# Nanobody replacements against a DUF4258 protein

The target is a DUF4258 domain-containing protein from Polaribacter: MLIKRIGYYLVGLSIGSVAVYFFWQKKDASFDYGMDARTLKTIRIRKRLFSEEAKIAMEKYNIDTLKISTILYTGDVDFGKGNPRQKPCAEYYVTGKKELENVNLIIKRCDSTATIEKVIVD

The starting binder is a nanobody (VHH): QVQLVESGGGLVQSGDSLRLSCTASGRSIIDFLLGWYRQAPGKRRELVADIPDADNTRYADSVKGRFTISRDNTKDTVYLQMNSLKPEDTAVYYCNALLFESTEEYWGKGTQVTVSS

The predicted pose of the binder on its target:
Amino acid sequence: MLIKRIGYYLVGLSIGSVAVYFFWQKKDASFDYGMDARTLKTIRIRKRLFSEEAKIAMEKYNIDTLKISTILYTGDVDFGKGNPRQKPCAEYYVTGKKELENVNLIIKRCDSTATIEKVIVD
Amino acid sequence: QVQLVESGGGLVQSGDSLRLSCTASGRSIIDFLLGWYRQAPGKRRELVADIPDADNTRYADSVKGRFTISRDNTKDTVYLQMNSLKPEDTAVYYCNALLFESTEEYWGKGTQVTVSS
């Protein structure tokens, strides 16, 4: 039956198009996720320090070190808002996710230390 | 070993366009924050453009609107499209790769761009 055969072709084309679309989206997401995850790992493995400004903001907004660690595991890095080329220590802007999406960190990463310089709660 | 090889430089006239390419070998460019620098004779090396992540590009004020940085991860290549070139754009252009896992930087050998009036 010709109509039934045409229907099978259209379904096949639709499935193939959707698969190609999701493949490209997955590739792009993997690239971005990898950059953020690798950067956050370099921060996590360093001795963690807190500036006085950060400690004050953490107490004010009830942001404990567990919440900071959560952001450093699952957060987003905005490389455009930071200064990753800054010497001698790079600077990163990190945003939390989900219940911590209103919490932003400014982090100075040096050779052996990572300092939470600012905690910014929107 | 990470190597960066630039190409596409040359002698052009004011108002012309050039496209620079930088191909990386040894590691995928997804490991790096990529950028283009230039150094004119007697001047300090300056950042022209960088591409810190997939959604962001940054430019020096002197080239904003005329130059466009882009990347092709499948070819391990970063590009600099230079439009409306001026004599003051004359310089050696260097590809730079900053490793996300450290503060290590890698430099290409540079490609000469000369813009005659």
């Amino acid at each position: 039956m010709l109509i039934k055969r045409i229907g099978y072709y259209l379904v096949g084309l639709s499935i193939g198009s959707v698969a190609v679309y999701f493949f490209w989206q997955k590739k792009d997401a993997s690239f971005d996720y990898g950059m953020d995850a690798r950067t956050l790992k370099t921060i996590r493995i360093r001795k963690r320090l807190f500036s006085e400004e950060a400690k004050i903001a953490m107490e004010k907004y009830n942001i404990d070190t567990l919440k900071i660690s959560t952001i450093l595991y699952t957060g987003d890095v905005d490389f455009g808002k930071g200064n990753p080329r800054q010497k001698p220590c790079a600077e990163y802007y990190v945003t939390g996710k989900k219940e911590l999406e209103n919490v932003n960190l400014i982090i100075k990463r040096c050779d052996s230390t990572a300092t939470i310089e600012k905690v910014i709660v929107d | 070993q990470v190597q960066l090889v630039e190409s596409g430089g040359g002698l052009v006239q004011s108002g012309d366009s050039l496209r620079l390419s930088c191909t990386a070998s040894g590691r995928s460019i997804i490991d790096f924050l990529l950028g283009w620098y230039r150094q004119a004779p007697g001047k300090r090396r300056e950042l022209v453009a960088d591409i810190p992540d997939a959604d962001n590009t940054r430019y020096a004020d002197s080239v904003k609107g005329r130059f466009t940085i882009s990347r092709d991860n499948t070819k391990d290549t970063v590009y600099l499209q230079m439009n409306s070139l001026k004599p003051e754009d004359t310089a050696v252009y260097y590809c730079n790769a900053l490793l996300f896992e450290s503060t290590e930087e890698y430099w290409g050998k540079g490609t000469q761009v000369t813009v005659s009036s």

The target site comprises Met35, Arg38, Thr39 and Thr42 in helices, Asp78, Ala90, Tyr92 and Arg109 in strands, and Phe79, Gly80, Gly82, Pro84, Arg85 and Lys87 in loops. Numbering is sequential along each chain and follows no antibody scheme.

All structures and binding effects here are computed predictions, not experimental measurements. Each trial alters the incumbent, the best design so far, and is compared with it. Initially that is the starting nanobody, which has no reliable modelled position on the target.

## Trial 1

What happens on changing serine 102 to aspartate in the binder's CDR3?

Result: The variant is inferior by the score and is dropped. Neither version docks reliably, so contacts cannot explain the difference.

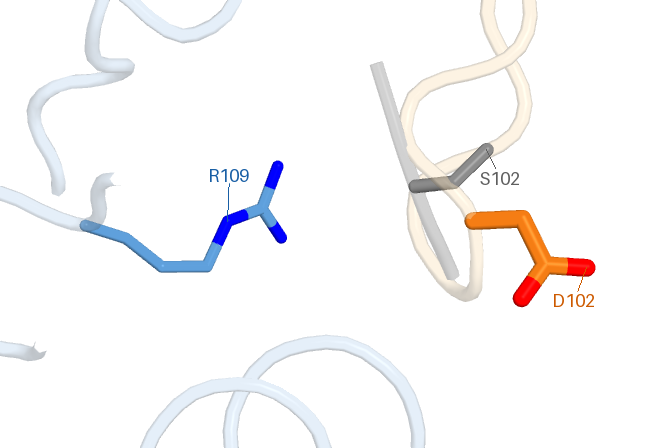
Serine 102 (gray) to aspartate (orange), with target Arg109 (blue). Here and below, any dashes link polar atoms that lie close in one sampled model; the text goes by what most predictions agree on, which may be fewer bonds.

## Trial 2

How does phenylalanine 100 to tyrosine, also in CDR3, fare?

Result: Predicted binding is about the same, and Phe100 stays. With or without a hydroxyl on the ring, the nanobody's placement is uncertain.

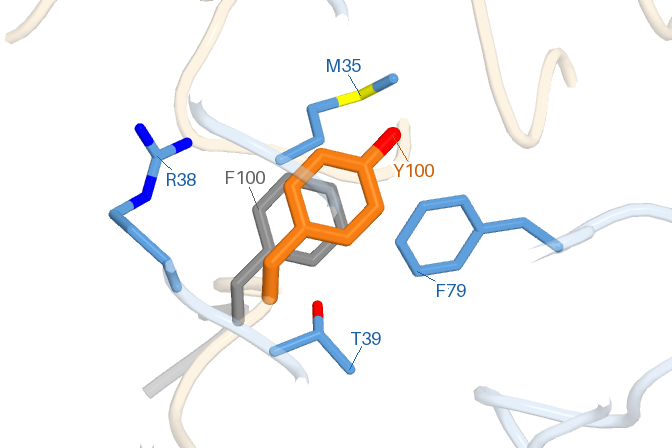
Phenylalanine 100 to tyrosine, with target Met35, Arg38, Thr39 and Phe79.

## Trial 3

What follows from changing asparagine 96 to aspartate in CDR3?

Result: The two designs are roughly level by the score, so the incumbent stands. Exchanging the amide for a negative charge leaves the binding geometry unresolved.

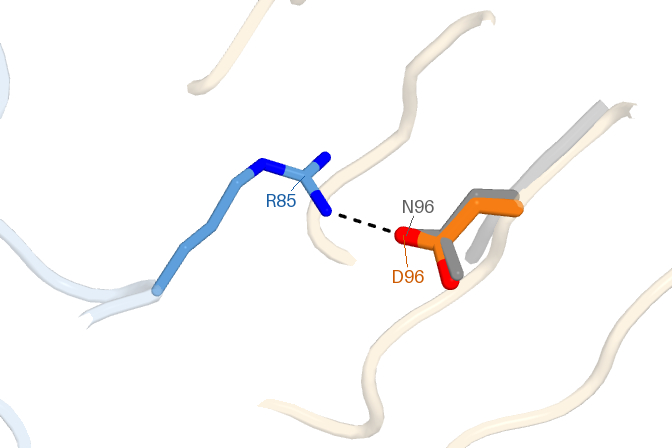
Asparagine 96 to aspartate, with target Arg85.

## Trial 4

In CDR1, what is the effect of leucine 34 to tryptophan?

Result: Little change in binding is predicted, and Leu34 remains. The much larger side chain still yields no dependable model of the complex.

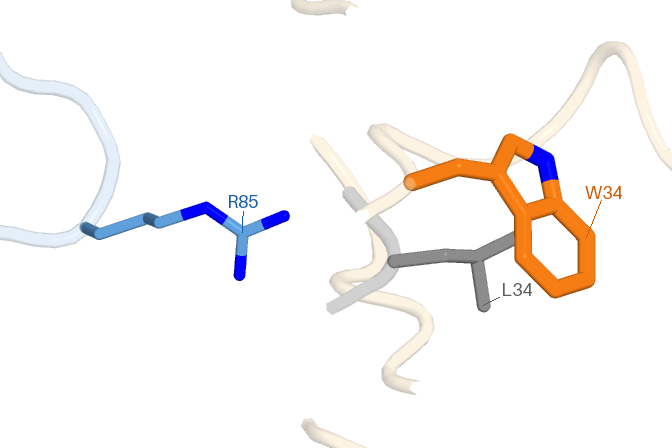
Leucine 34 to tryptophan, with target Arg85.

## Trial 5

Back in CDR3, what does phenylalanine 100 to proline do?

Result: This replacement is predicted to strengthen binding and is kept. The nanobody now has a well-defined position, in which Pro100 rests against target Met35 and Phe79 and makes backbone hydrogen bonds to target Tyr92 and Arg109. Proline restricts the backbone, so it may favor a loop shape that neither phenylalanine nor tyrosine secures, while offering a compact nonpolar surface.

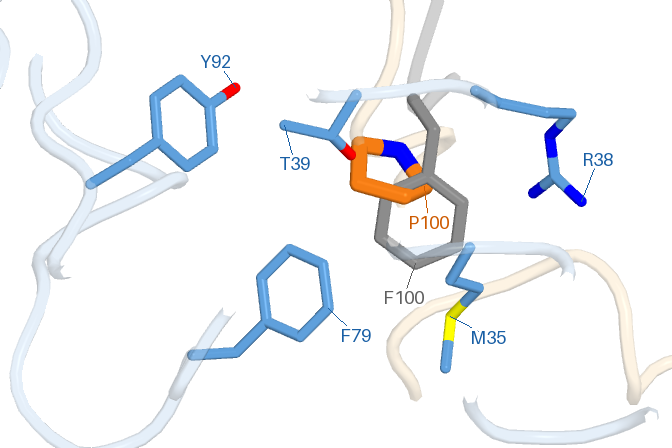
Phenylalanine 100 to proline, with target Met35, Arg38, Thr39, Phe79 and Tyr92.

## Trial 6

How does the design respond to phenylalanine 32 to tryptophan in CDR1?

Result: It is far inferior by the score, and Phe32 stays. The phenylalanine only grazes target Met35, yet with tryptophan the nanobody loses its reliable placement. So faint a contact explains little; perhaps the larger ring disturbs the binder's own loops.

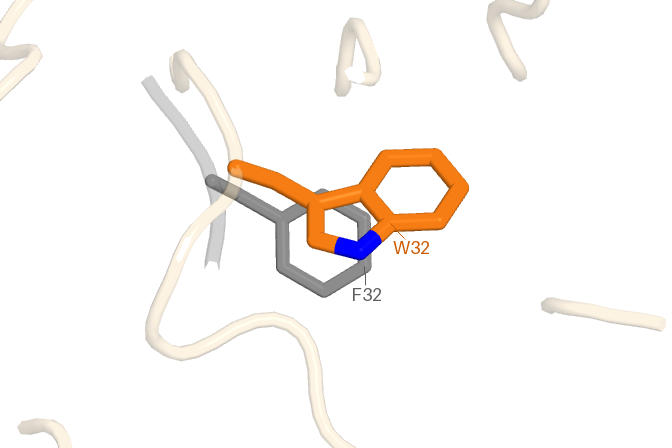
Phenylalanine 32 to tryptophan, with no target residue near enough to draw.

## Trial 7

What comes of changing leucine 33 to isoleucine in CDR1?

Result: Superior by the score, the variant becomes the incumbent. Leu33 lies against target Met35, Phe79 and Pro84, with a backbone hydrogen bond to Arg85. Ile33 retains only the Phe79 and Pro84 contacts. Elsewhere, binder Glu101 gains contact with target Thr42, while binder Pro100 loses its bond to target Arg109.

These contacts do not readily explain the gain. Isoleucine branches closer to the backbone, which might steady the loop against this nonpolar patch.

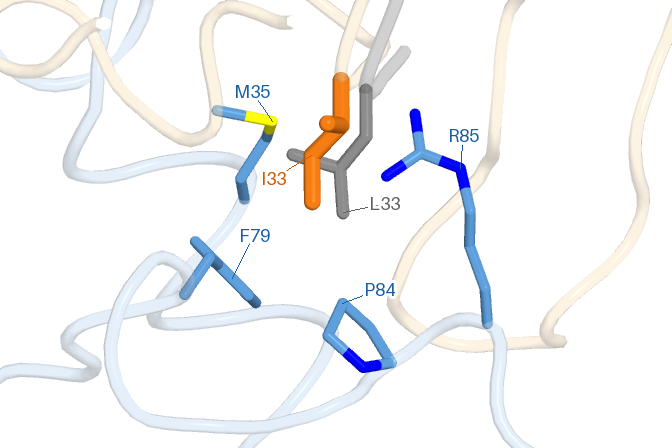
Leucine 33 to isoleucine, with target Met35, Phe79, Pro84 and Arg85.

## Trial 8

At the same position, what about isoleucine 33 to glutamate?

Result: Binding is predicted to weaken greatly, so Ile33 is retained. The isoleucine sits on target Phe79 and Pro84, whereas the glutamate variant cannot be placed with confidence. Burying a carboxylate there would probably strip away its water without supplying a polar partner.

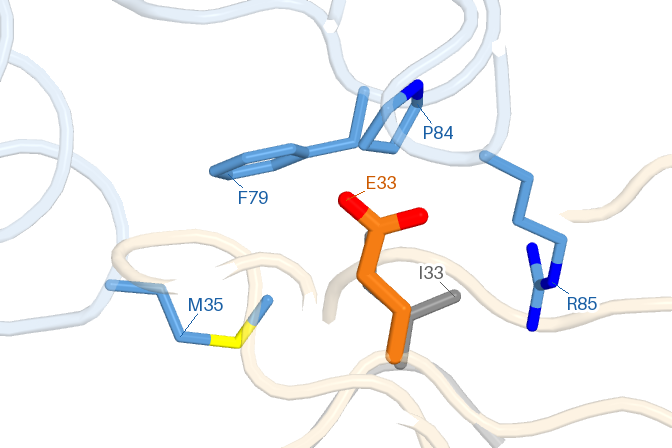
Isoleucine 33 to glutamate, with target Met35, Phe79, Pro84 and Arg85.

## Trial 9

What happens when isoleucine 33 to methionine is combined with aspartate 53 to asparagine in CDR2?

Result: The pair is inferior by the score, and neither is kept. Met33 touches target Pro84 but gives up Phe79, and binder Leu98 loses contact with Pro84. Asn53 removes a negative charge near target Asp78 and brushes Phe79, while binder Pro100 regains its bond to target Arg109. Lost nonpolar packing may outweigh those gains, but the trial does not separate the two replacements.

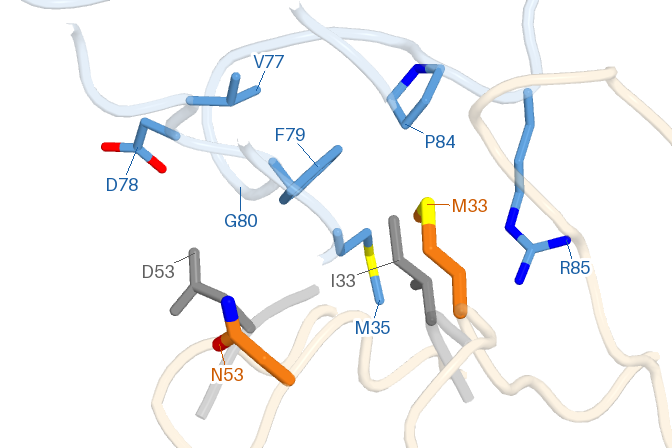
Isoleucine 33 to methionine and aspartate 53 to asparagine, with target residues including Met35, Asp78, Phe79 and Pro84.

## Trial 10

How does aspartate 50 to serine in CDR2 compare with the incumbent?

Result: It is predicted to weaken binding and is set aside. Asp50 forms a salt bridge with target Arg85, which the short, neutral serine hardly reaches. Binder Glu101 also loses contact with target Thr42. Binder Pro100 recovers its bond to target Arg109, and binder Arg58 no longer lies near the like charge of Arg85, but these changes apparently cannot make up for the bridge.

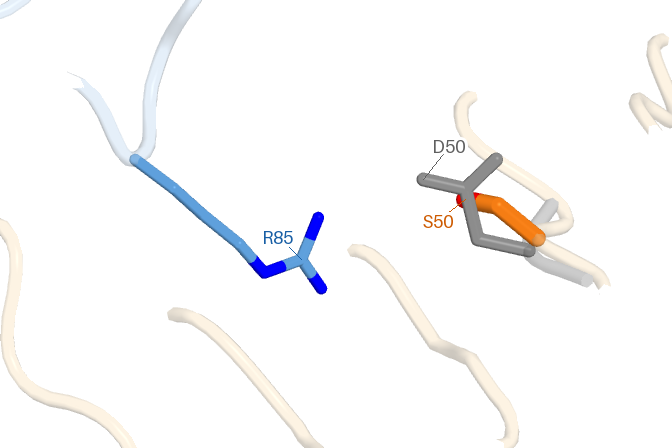
Aspartate 50 to serine, with target Arg85.

## Trial 11

What is the effect of glutamate 101 to arginine in CDR3?

Result: By the score, the variant is far inferior, and Glu101 stays. The glutamate contacts target Arg38 and Thr42, forming a salt bridge with Arg38 and a backbone hydrogen bond to Arg109. With arginine, no trustworthy complex emerges, plausibly because a positive charge is repelled by those target arginines.

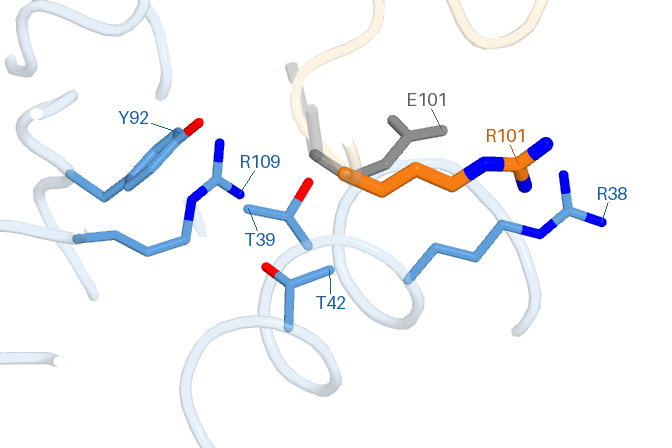
Glutamate 101 to arginine, with target Arg38, Thr39, Thr42, Tyr92 and Arg109.

## Trial 12

Further along CDR3, what does threonine 103 to aspartate do?

Result: Binding is predicted to strengthen, and Asp103 joins the incumbent. Thr103 only skims target Pro84, Ala90, Tyr92 and Arg109, whereas aspartate makes a salt bridge with Arg109, the likely source of the gain. Binder Ile33 also picks up target Met35. The backbone bond to Arg109 passes from binder Glu101 to Pro100, and Glu101 loses contact with target Thr42.

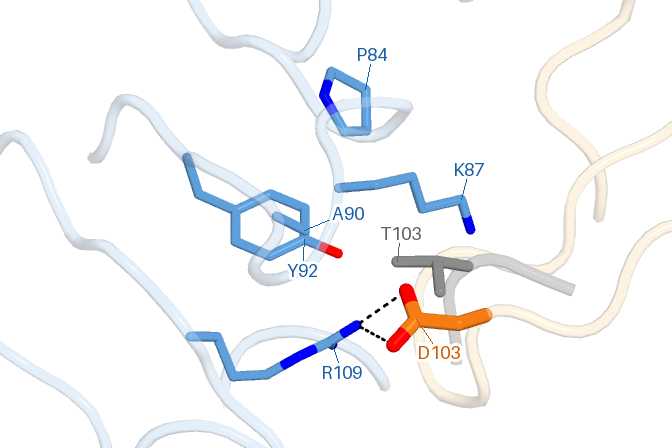
Threonine 103 to aspartate, with target Pro84, Lys87, Ala90, Tyr92 and Arg109.

## Trial 13

What follows from phenylalanine 32 to methionine in CDR1 together with arginine 58 to lysine in CDR2?

Result: The combination is superior by the score, and both are carried forward. Met32, like Phe32, makes only glancing contact with target Met35. Arg58 hydrogen-bonds to the backbone of target Gly82 but lies near positive Arg85. Lys58 avoids that pairing, bonds to the backbones of both Gly80 and Gly82, and rests against Gly80. Binder Asp31 loses a backbone hydrogen bond to target Arg38, and binder Asn56 loses a hydrogen bond to target Asp78.

Lysine's fit to the exposed backbone is a plausible explanation, but neither replacement is tested alone.

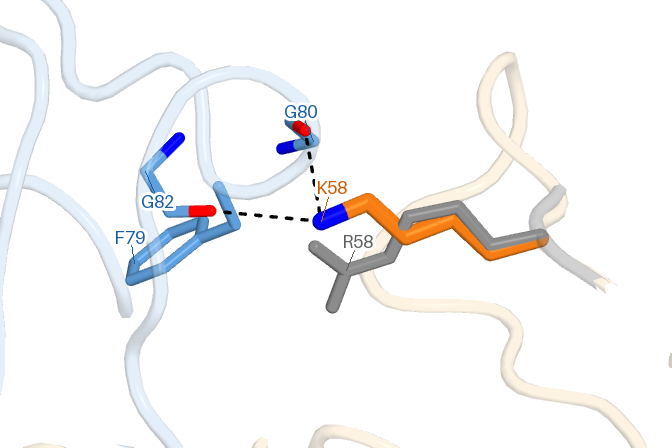
Arginine 58 to lysine, with the old binder laid onto the new pose, and target Phe79, Gly80 and Gly82.

## Trial 14

How does glutamate 101 to tyrosine fare in CDR3?

Result: Predicted binding weakens, so Glu101 is retained. Tyrosine lies against target Met35 and Arg38 and hydrogen-bonds to Arg38, but the salt bridge is gone. Added packing and a neutral bond seem to be worth less here than the charge pair.

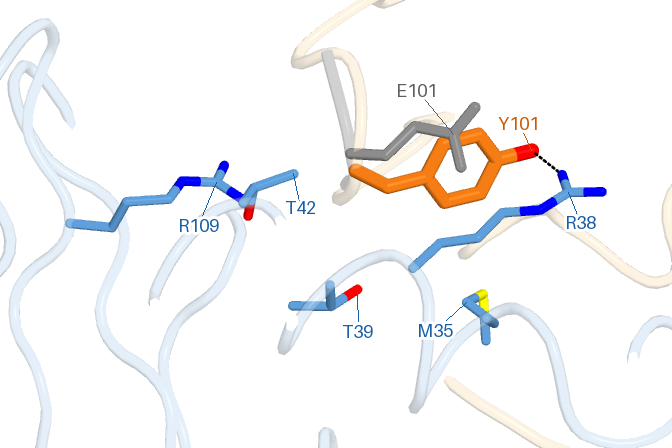
Glutamate 101 to tyrosine, with target Met35, Arg38, Thr39, Thr42 and Arg109.

## Trial 15

What happens on changing isoleucine 30 to serine in CDR1?

Result: The score is essentially unmoved, and Ile30 stays. Both side chains merely brush target Met35, suggesting that nonpolar bulk here contributes little.

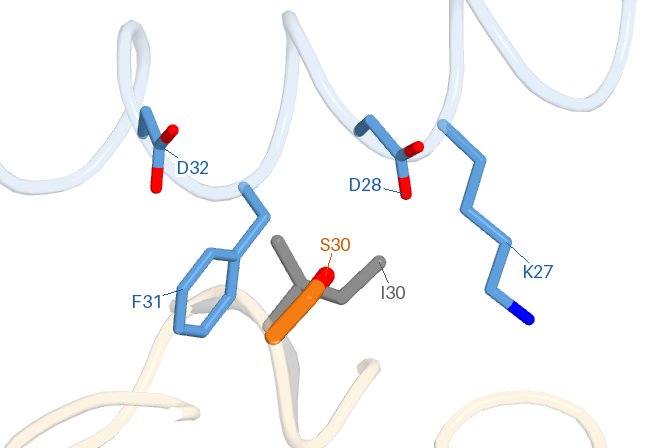
Isoleucine 30 to serine, with target Lys27, Asp28, Phe31 and Asp32.

## Trial 16

In CDR2, what comes of proline 52 to phenylalanine?

Result: The variant roughly ties with the incumbent by the score and is not adopted. Either residue sits against target Phe79 and Gly80. Binder Tyr37 gains packing with target Arg85, binder Asn56 trades contact with target Gly80 for a hydrogen bond to Asp78, and binder Asp53 is no longer close to that acid. Contacts that look favorable bring no net predicted benefit here.

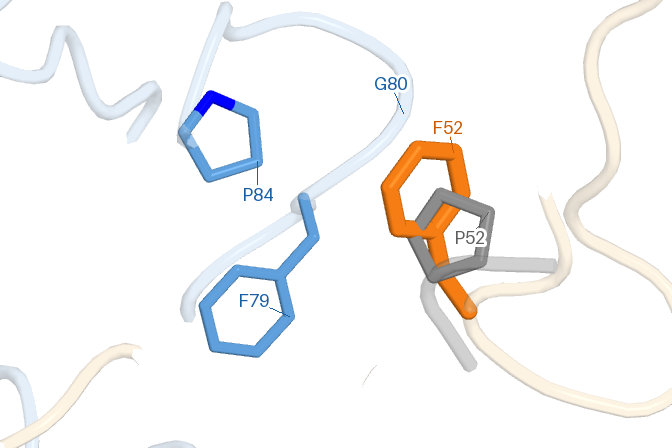
Proline 52 to phenylalanine, with target Phe79, Gly80 and Pro84.

## Trial 17

What does glutamate 101 to proline do in CDR3?

Result: It is predicted to weaken binding sharply and is discarded. Proline still touches target Arg38 but cannot form the salt bridge. Unlike tyrosine, it offers no side-chain hydrogen bond in exchange, and a second proline beside binder Pro100 may strain the loop.

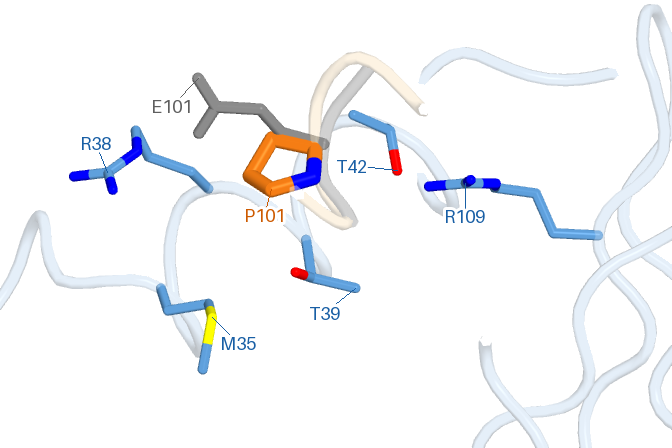
Glutamate 101 to proline, with target Met35, Arg38, Thr39, Thr42 and Arg109.

## Trial 18

How does the design respond to aspartate 53 to glycine in CDR2?

Result: Predicted binding holds about steady, and Asp53 remains. Glycine removes the like charge near target Asp78 but makes no lasting target contact, so that repulsion is probably minor. This hints that Met33 was the liability in trial 9, although glycine is no direct test of asparagine.

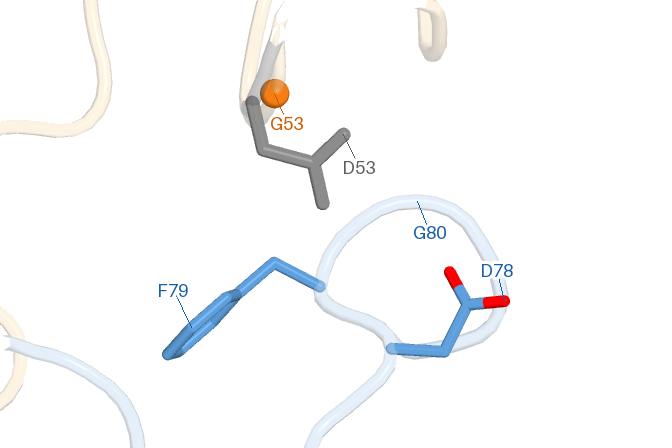
Aspartate 53 to glycine, with target Asp78, Phe79 and Gly80.

## Trial 19

What is the effect of isoleucine 30 to valine in CDR1?

Result: Neither design is clearly superior by the score, so the incumbent stands. Valine, like isoleucine and serine, scarcely meets target Met35. A salt bridge appears between binder Glu105 and target Lys87 without evident benefit.

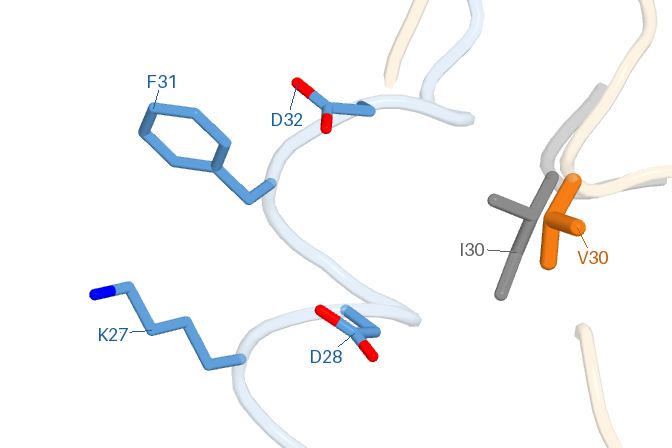
Isoleucine 30 to valine, with target Lys27, Asp28, Phe31 and Asp32.

## The resulting design

The best design overall is the incumbent from trial 13: QVQLVESGGGLVQSGDSLRLSCTASGRSIIDMILGWYRQAPGKRRELVADIPDADNTKYADSVKGRFTISRDNTKDTVYLQMNSLKPEDTAVYYCNALLPESDEEYWGKGTQVTVSS

It carries Met32, Ile33, Lys58, Pro100 and Asp103, is far superior to the start by the score, and has a confidently predicted interface.

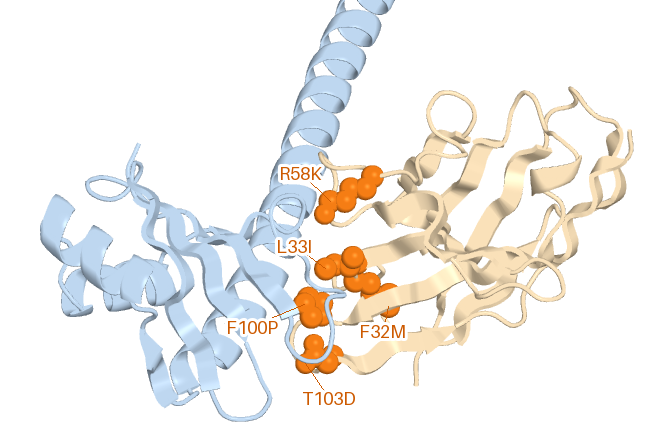
The whole final complex, with the target pale blue, the binder pale orange and side chains that differ from the start as orange spheres.

## What this target wants

The predictions favor compact nonpolar side chains on the patch formed by target Met35, Phe79, Pro84 and Tyr92. Binder Ile33 and Pro100 cover it, helped by Leu98, and Pro100 adds backbone hydrogen bonds.

Around that patch, they favor acids facing the target's arginines: binder Asp50 with Arg85, Glu101 with Arg38, and Asp103 with Arg109. In the final model, binder Asp31 and Glu105 also pair with Arg38 and Arg85 respectively, though neither is varied, and binder Tyr37 and Asn96 hydrogen-bond to Arg85. Binder Lys58 appears to suit the backbone of target Gly80 and Gly82, but its benefit is seen only alongside Met32.

Binder positions 30, 52 and 53 tolerate the single replacements tried. Added acid is not a general remedy: in the starting design, aspartate changes little at 96 and is unfavorable at 102. The predictions argue against removing the acids at 50 and 101, and most strongly against arginine or proline at 101, glutamate at 33 and tryptophan at 32.